# Fitting a minibinder to a mycobacterial WXG100 protein

How does a small protein grip a surface built mostly from helices? Their backbone hydrogen bonds are largely spoken for, so side chains must do the work, covering greasy patches without burying unpaired charges. That is the problem posed by this site on a WXG100 family type VII secretion target from *Mycobacteroides abscessus*, where leucines, methionines and tryptophans lie among polar residues. All structures and binding outcomes here are computed, and none is measured.

Target sequence: MKISQVRGWHLSDLTDTATGLRNGAAQLDEHALTVINGMDGVSTNWEGEARDAYAVKVKDHGEEFFQRKQRWNNAAAVLDKGAQQMGLLRDELLKRVDDPAVQQMFNITDDGGVTLKPEYQATRGIVNTCGSACFRRPPFQLIRSVPSPPTG

Starting binder: MNPMVRLFLKFMRLLASDDEDDEDSEAAENKKRLKEALKNAFGGDFEEFAKENADAFETLEDLDQ

In silico complex, binder last:
């Protein structure tokens, strides 16, 4: 995944989709009420097996709409939560990548590669912006070459 | 459907998946790092939310078709 792809995240697409799902779920409520109210209007004039079969179909449709409404509202909630959390992820990544001190010292490629700028390459105290913050490996797992003394 | 929704669904599948992490390939290492980064950003409560709402992901995938 490339840094330019993360910069291009349009998280409003997630929340707009969630809004559309909530609106669709609300329309399912109105449709279910229309079906149920239609049943009440005809049930006063009906008797027998045909009326009973129709009433079962009305109930089954109402239950189907309710279950679909719940699934759509749950999907909308997941999309909204996702937009919030992806925003935090993007903001954390870009804060580190766009830090002026980091950009002054390193070249950061779009694929996440980090190299020291030429004016710092003679200094062998390597500082990786993401690696230093997230890296807590034992020394012998980090580099197989002879480690430099700490510059401290 | 929207490419952003597809990316979101990819992240949620990764969060909800169990790792068979005895793989030593560079691709498997990168996938593990991405999953860990997503866990840190989304939190453990969101991973449980994603698993409990798996039907929501299927609903979104059906709409993507």

In the binder's first helix, Met4, Leu7, Phe8 and Phe11 together cover the patch around target Trp9, Leu14 and Met86. The second helix reaches target Gln85 and Leu89, and the third runs past target Val78 and Ala75 to Leu21. Each variant is made from and compared with the best design so far, called the parent sequence.

## p.Asn53His/p.Ala56Tyr

Does the third helix take to a histidine and a tyrosine? The variant comes out behind in the prediction. Binder Asn53 and Ala56 rest against target Val78 and Ala75, respectively, and rings may crowd that seam. The variant cannot be placed reliably, so its contacts are unknown.

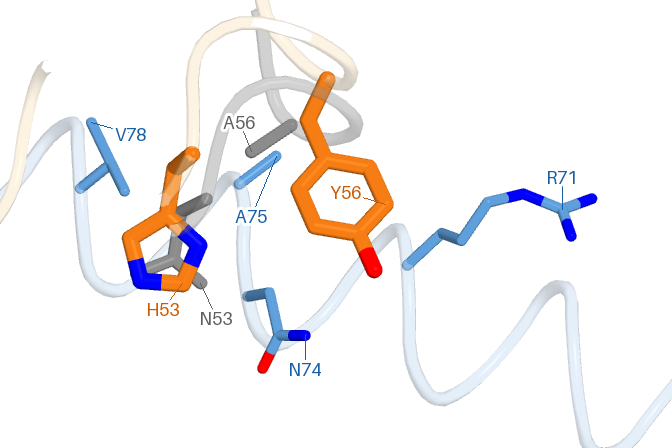
The p.Asn53His/p.Ala56Tyr variant is overlaid on the parent sequence's pose near target Ala75 and Val78, with old side chains gray, new ones orange and target residues blue. Only one of the repeated predictions is pictured each time, with dashes for its possible hydrogen bonds; a bond that most other predictions lack is treated as absent in the text.

## p.Met4Leu/p.Asn53Ser

What about leucine in the first helix and serine in the third? The pair is predicted to impair binding. Binder Met4 nestles among target Trp9, His10, Leu11, Asp13, Leu14 and Met86, where branched leucine may fit less easily. With no dependable pose, the change beside target Val78 remains a suspect too.

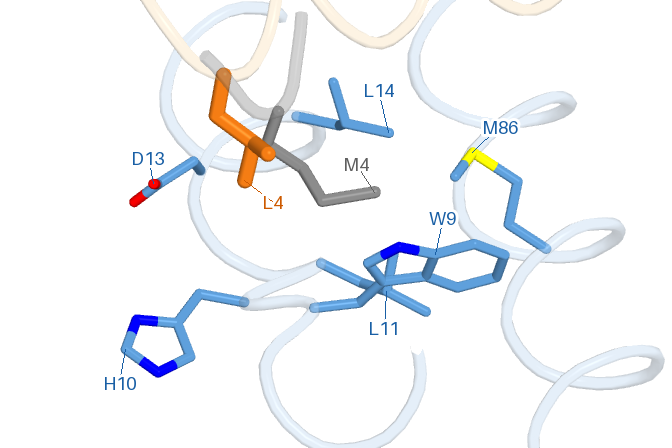
The p.Met4Leu edit is shown with target Trp9, Leu14 and Met86.

## p.Met4Gln/p.Leu63Met

Can glutamine serve at position 4, with methionine at 63? This variant is inferior by the score, and its placement is uncertain. Glutamine resembles methionine in length, but its amide may suit an oily patch poorly. Replacing binder Leu63, which touches target Leu21, could also matter.

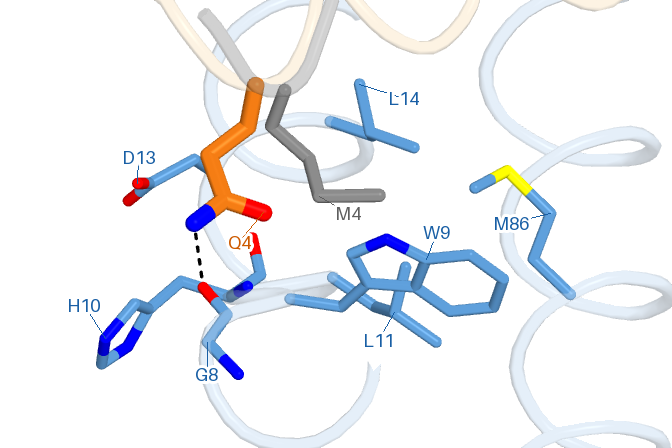
Target Trp9, Leu14 and Met86 appear around p.Met4Gln.

## p.Asn2Arg/p.Met4Tyr

How do arginine and tyrosine fare near the binder's N terminus? They are predicted to be deleterious together. Binder Asn2, in a loop, hydrogen-bonds to target Asp13. Arginine may miss that geometry despite its complementary charge, or tyrosine may be too broad, but no trustworthy pose settles it.

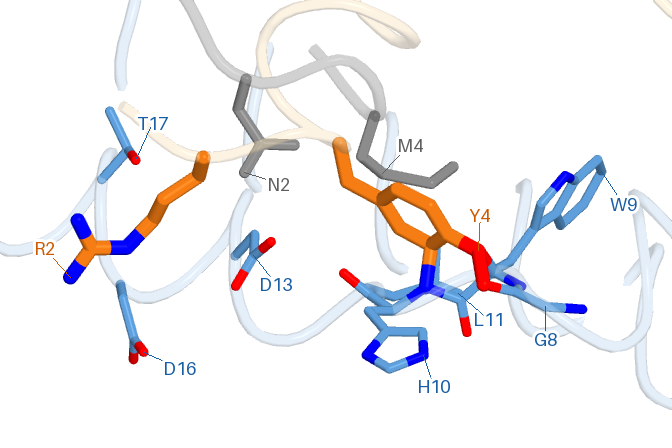
The p.Asn2Arg/p.Met4Tyr edits are drawn with target Trp9, His10 and Asp13.

## p.Leu34Gln/p.Asp62Glu

What follows from glutamine in the second helix and a longer acid in the third? The variant comes out far ahead in the prediction and becomes the parent sequence. Binder Leu34 only grazes target Met1, and Gln34 makes no lasting contact, nor does either acid at 62. The contacts do not explain the gain.

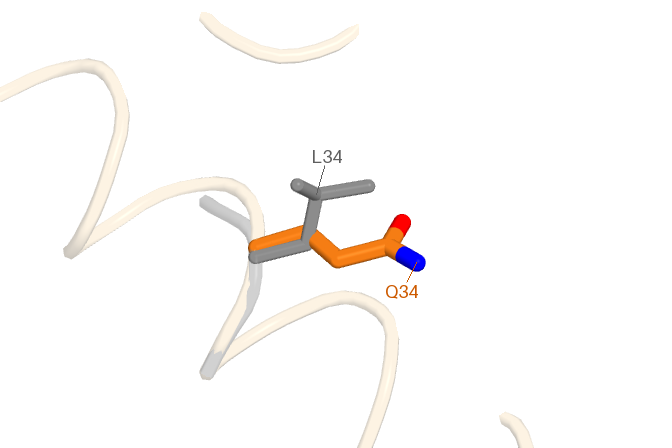
The p.Leu34Gln edit is shown with the old binder overlaid on the new pose and no target residue close enough to draw.

## p.Leu7Val/p.Phe49Val

Will valines do in the first and third helices? This variant is predicted to bind much more weakly. Binder Leu7 leans on target Trp9, and binder Phe49 on target Val78 and Lys81, whereas the valines only skim the surface, probably for lack of reach. The pose shifts, bringing binder Phe57 to target Val78 and parting binder Thr59 from target Ala75.

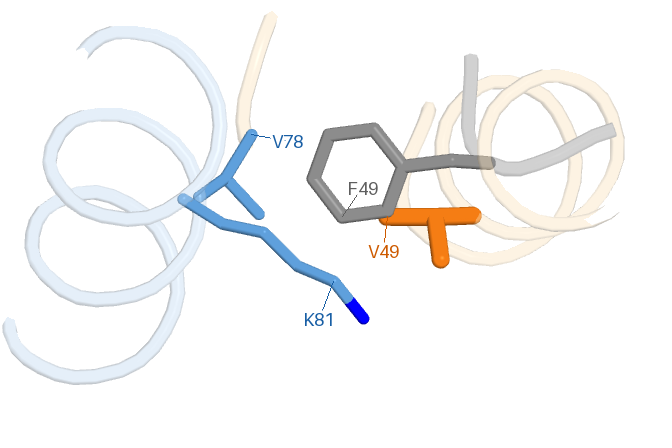
The p.Phe49Val edit appears beside target Val78 and Lys81.

## p.Phe11Arg/p.Phe46Leu

What if two phenylalanines become arginine and leucine? The result is far inferior by the score, with no reliable pose. Binder Phe11 lies against target Met1, Trp9 and Met86, a plausibly costly place for a charge. Binder Phe46 covers target Gly82 and Gln85, so its replacement may contribute.

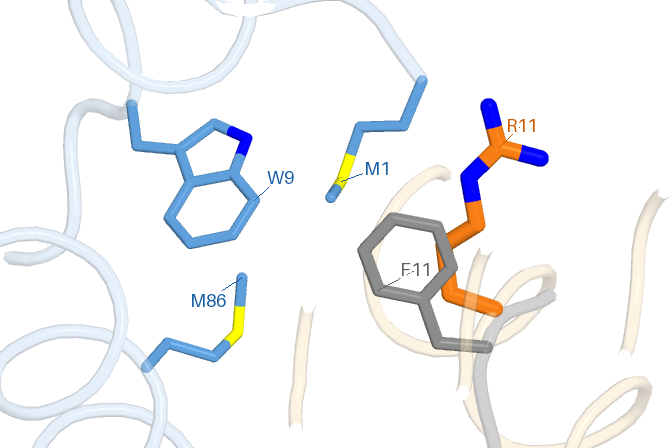
Target Met1, Trp9 and Met86 are drawn around p.Phe11Arg.

## p.Ala54Arg/p.Leu63Phe

And arginine and phenylalanine in the third helix? The pair is predicted to improve binding, and both are carried forward. Binder Leu63 reaches only target Leu21, while the new ring also covers target Thr17 and Gly20. Glycine's lack of a side chain may leave room for a flat ring. Binder position 54 makes no steady contact, though an indirect effect is possible.

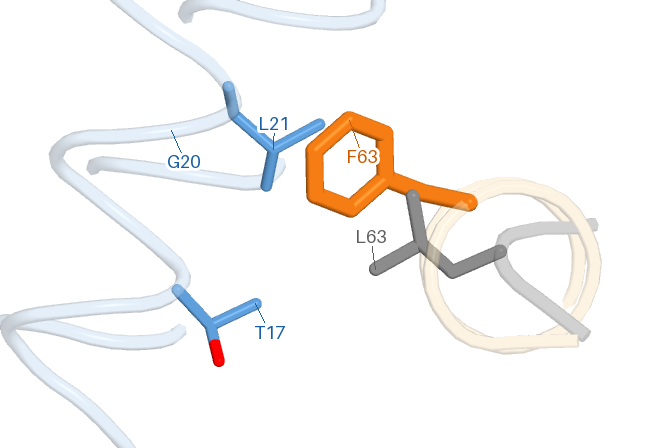
The p.Leu63Phe edit is shown with target Thr17, Gly20 and Leu21.

## p.Ala37Ile/p.Phe57Ile

Do isoleucines in the second and third helices matter? They are predicted to be neutral and are not kept. Binder Ile37 gains target Ser132, and position 57 stays off the interface. Binder Phe63 meanwhile loses target Thr17 and Gly20, so gains and losses may cancel.

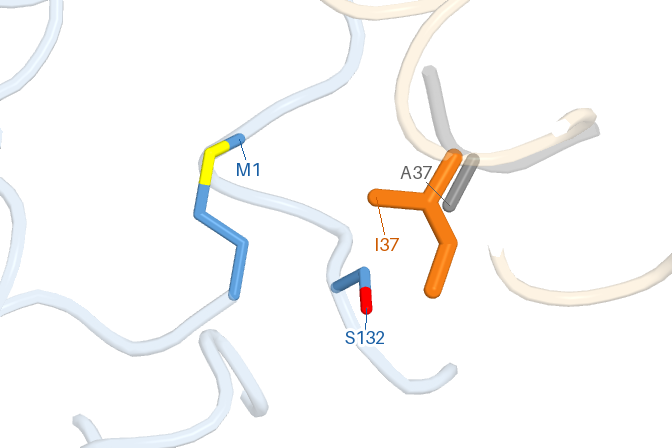
The p.Ala37Ile edit appears with target Met1 and Ser132.

## p.Asp45Gly/p.Phe63Ile

What do glycine and isoleucine do at opposite ends of the third helix? The variant falls behind in the prediction. Binder Ile63 retains target Leu21 but gives up target Thr17 and Gly20, consistent with a ring being useful here. Neither residue at binder position 45 engages the target, although glycine could loosen the helix.

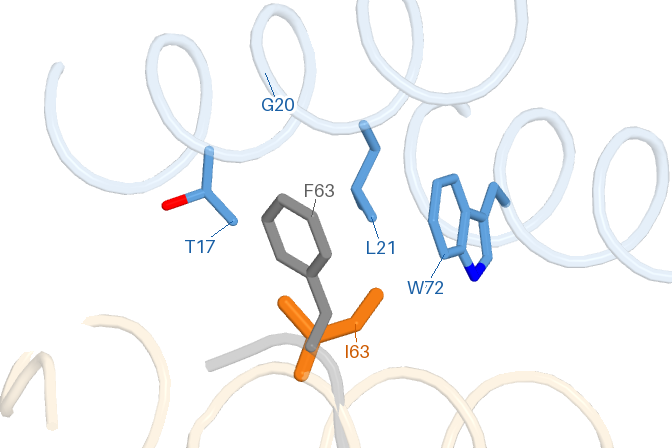
Target Thr17, Gly20 and Leu21 are shown beside p.Phe63Ile.

## p.Phe46Leu/p.Asp64Phe

Suppose the third helix loses a ring at 46 and gains one at 64? Predicted binding is about the same, and the parent sequence stays. Binder Leu46 keeps target Gln85 but loses target Gly82, while binder Phe64 reaches target Thr17, as the aspartate does not. One change may offset the other.

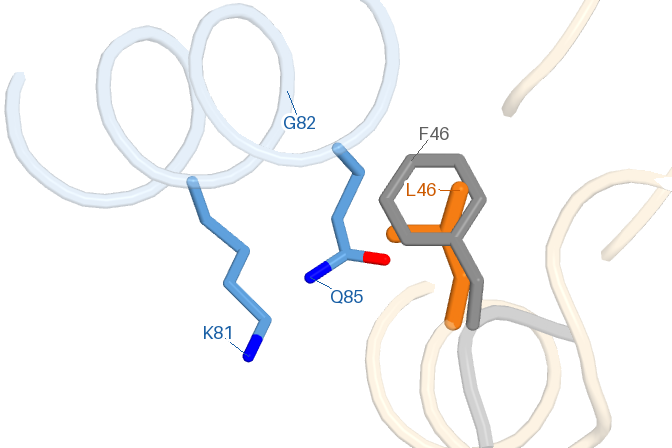
The p.Phe46Leu edit is drawn with target Lys81, Gly82 and Gln85.

## p.Met4Phe/p.Leu60Pro

How does phenylalanine at 4 combine with proline at 60? The pair is predicted to be strongly deleterious, and no credible pose emerges. Binder Leu60 sits against target Ala75 and Leu79, and proline, lacking a backbone NH, probably distorts its helix. A rigid ring may also fit poorly where binder Met4 meets target Trp9 and Leu14.

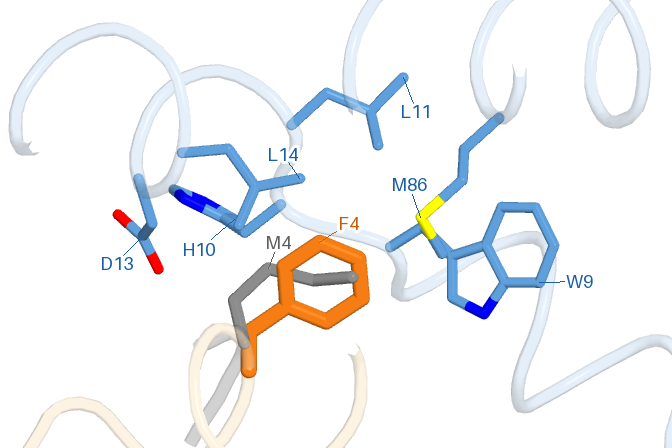
Target Trp9, Leu14 and Met86 appear around p.Met4Phe.

## p.Phe11His/p.Phe63Trp

Can histidine and tryptophan stand in for two phenylalanines? The variant comes out level in the prediction and is not adopted. Binder His11 loses target Trp9 and merely brushes target Met1 and Met86. Binder Trp63 trades target Thr17 for Trp72 while still covering target Gly20 and Leu21, suggesting room for a larger ring.

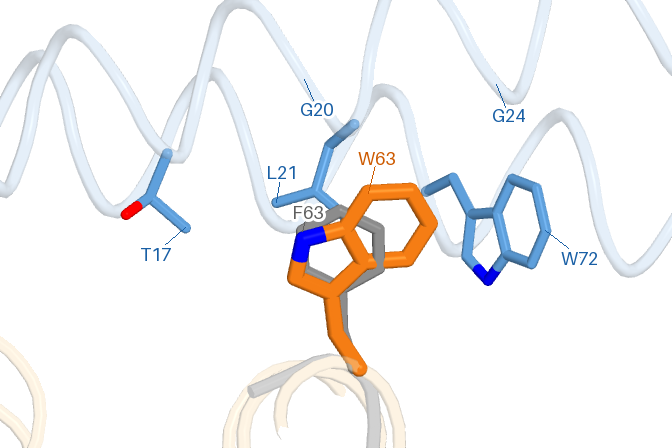
The p.Phe63Trp edit is shown with target Gly20, Leu21 and Trp72.

## p.Phe42His/p.Gly43Pro

What about histidine and proline where the second helix meets a loop? They are predicted to impair binding severely. Binder His42 adds a hydrogen bond to target Gln85 but loses phenylalanine's contact with target Met86. Binder Ala41 and Phe46 also lose target Leu89 and Gly82, respectively. Reduced hydrophobic cover, a loop strained by proline, or both may be responsible.

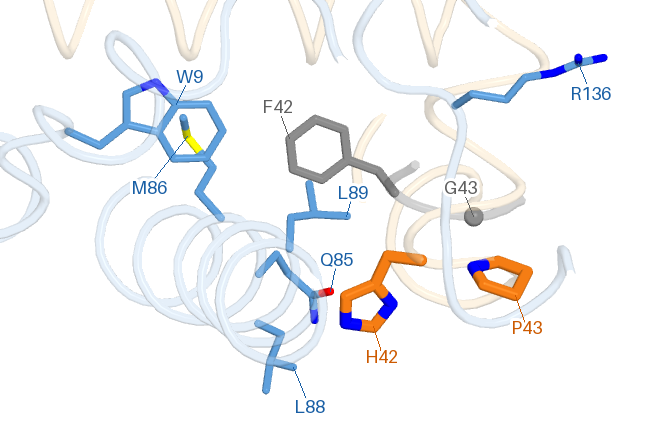
The p.Phe42His/p.Gly43Pro edits appear with target Gln85, Met86 and Leu89.

## p.Phe11Met/p.Ala37Ile

How does methionine at 11 pair with isoleucine at 37? This variant is predicted to bind more tightly and becomes the parent sequence. Of the ring's three partners, binder Met11 keeps only target Met86. Binder Ile37 grazes target Ser132, binder Leu38 gains target Met1, and binder Leu7 eases off target Trp9. Flexible methionine may let the helices settle differently, but neither edit can take sole credit.

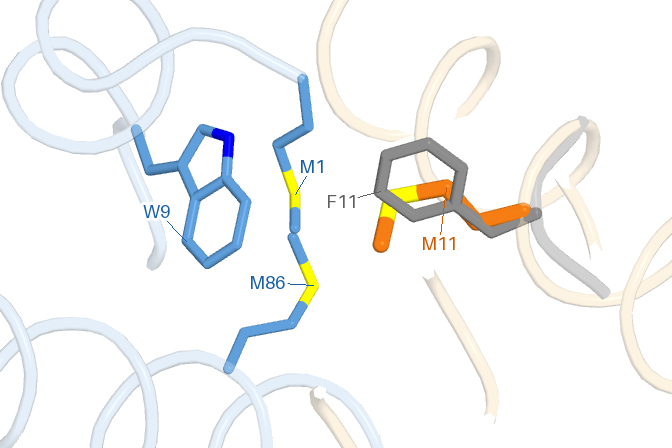
Target Met1, Trp9 and Met86 are drawn around p.Phe11Met.

## p.Asn2Arg/p.Phe42Ala

What happens with arginine at 2 and alanine at 42? The variant lands far behind in the prediction. Binder Arg2 loses the hydrogen bond to target Asp13. Binder Phe42 spans target Gln85, Met86 and Leu89, with a backbone hydrogen bond to target Arg137, whereas alanine scarcely reaches target Gln85. Both losses plausibly count.

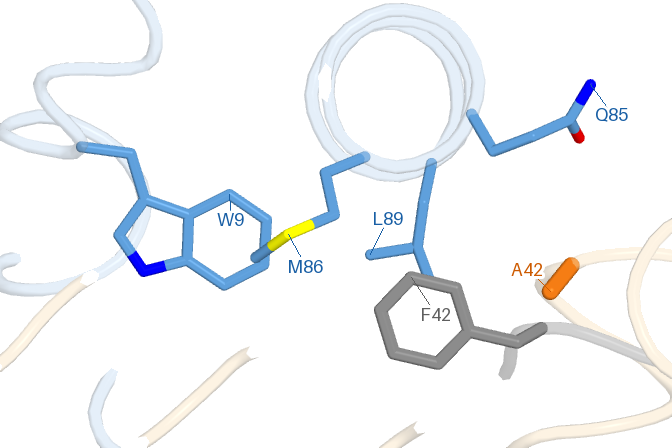
The p.Phe42Ala edit is shown with target Gln85, Met86 and Leu89.

## p.Val5Leu/p.Leu7Gln

Does the first helix accept leucine at 5 and glutamine at 7? The pair is predicted to be neutral and is not retained. Binder Val5 rests on target Thr17, which leucine only brushes, and position 7 touches target Trp9 lightly either way. Binder Asn2 loses its bond to target Asp13, suggesting that this bond is dispensable.

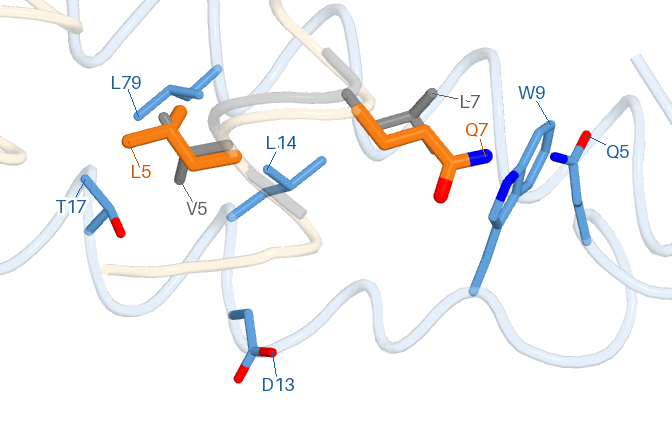
The p.Val5Leu/p.Leu7Gln edits appear with target Trp9, Leu14 and Thr17.

## p.Lys10Thr/p.Asp64Phe

What if two charged residues become threonine and phenylalanine? The variant roughly ties by the score, leaving the parent sequence in place. Binder position 10 has no steady contact before or after. Binder Phe64 again reaches target Thr17, so an added contact need not bring a predicted gain.

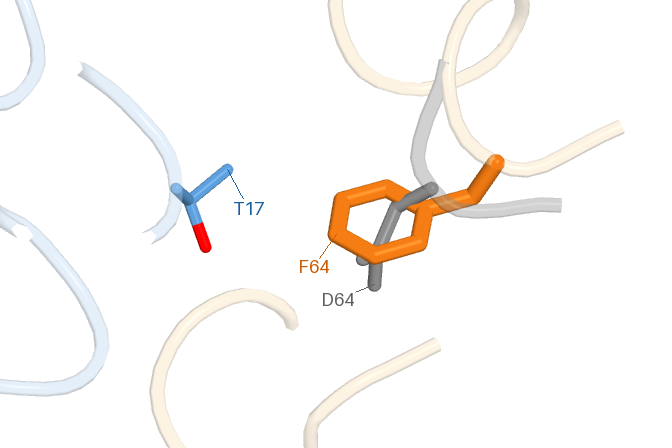
The p.Asp64Phe edit is drawn beside target Thr17.

## What this target wants from a binder

The best design carries p.Phe11Met/p.Leu34Gln/p.Ala37Ile/p.Ala54Arg/p.Asp62Glu/p.Leu63Phe. It comes out far ahead of the start in the prediction, with a confidently modelled interface.

Final binder: MNPMVRLFLKMMRLLASDDEDDEDSEAAENKKRQKEILKNAFGGDFEEFAKENRDAFETLEEFDQ

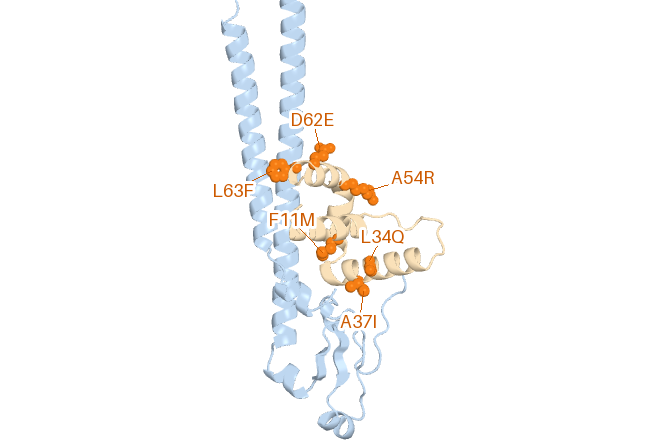
The final complex shows the target in pale blue, the binder in pale orange and side chains that differ from the start as orange spheres.

Because the edits come in pairs, preferences at single positions are inferences. The largest predicted gain, from binder Gln34 with Glu62, has no explanation in the contacts.

The predictions favor a mostly hydrophobic face. Binder Met4, Met11 and the never-edited Phe8 gather around target Met86, and every variant replacing Met4 falls behind. Binder Phe42 covers target Gln85, Met86 and Leu89, while binder Phe46, Phe49, Ala56 and Leu60 track the target helix from Gln85 to Ala75. Position 63 appears to suit an aromatic ring over target Gly20 and Leu21, and position 11 an uncharged side chain.

The predictions disfavor variants that shrink binder Phe42 or Phe49, put a charge at 11, add rings at 53 and 56, or introduce proline at 43 or 60. They favor keeping flexible methionine at 4 and broad rings at 42, 49 and 63, on undisturbed helices.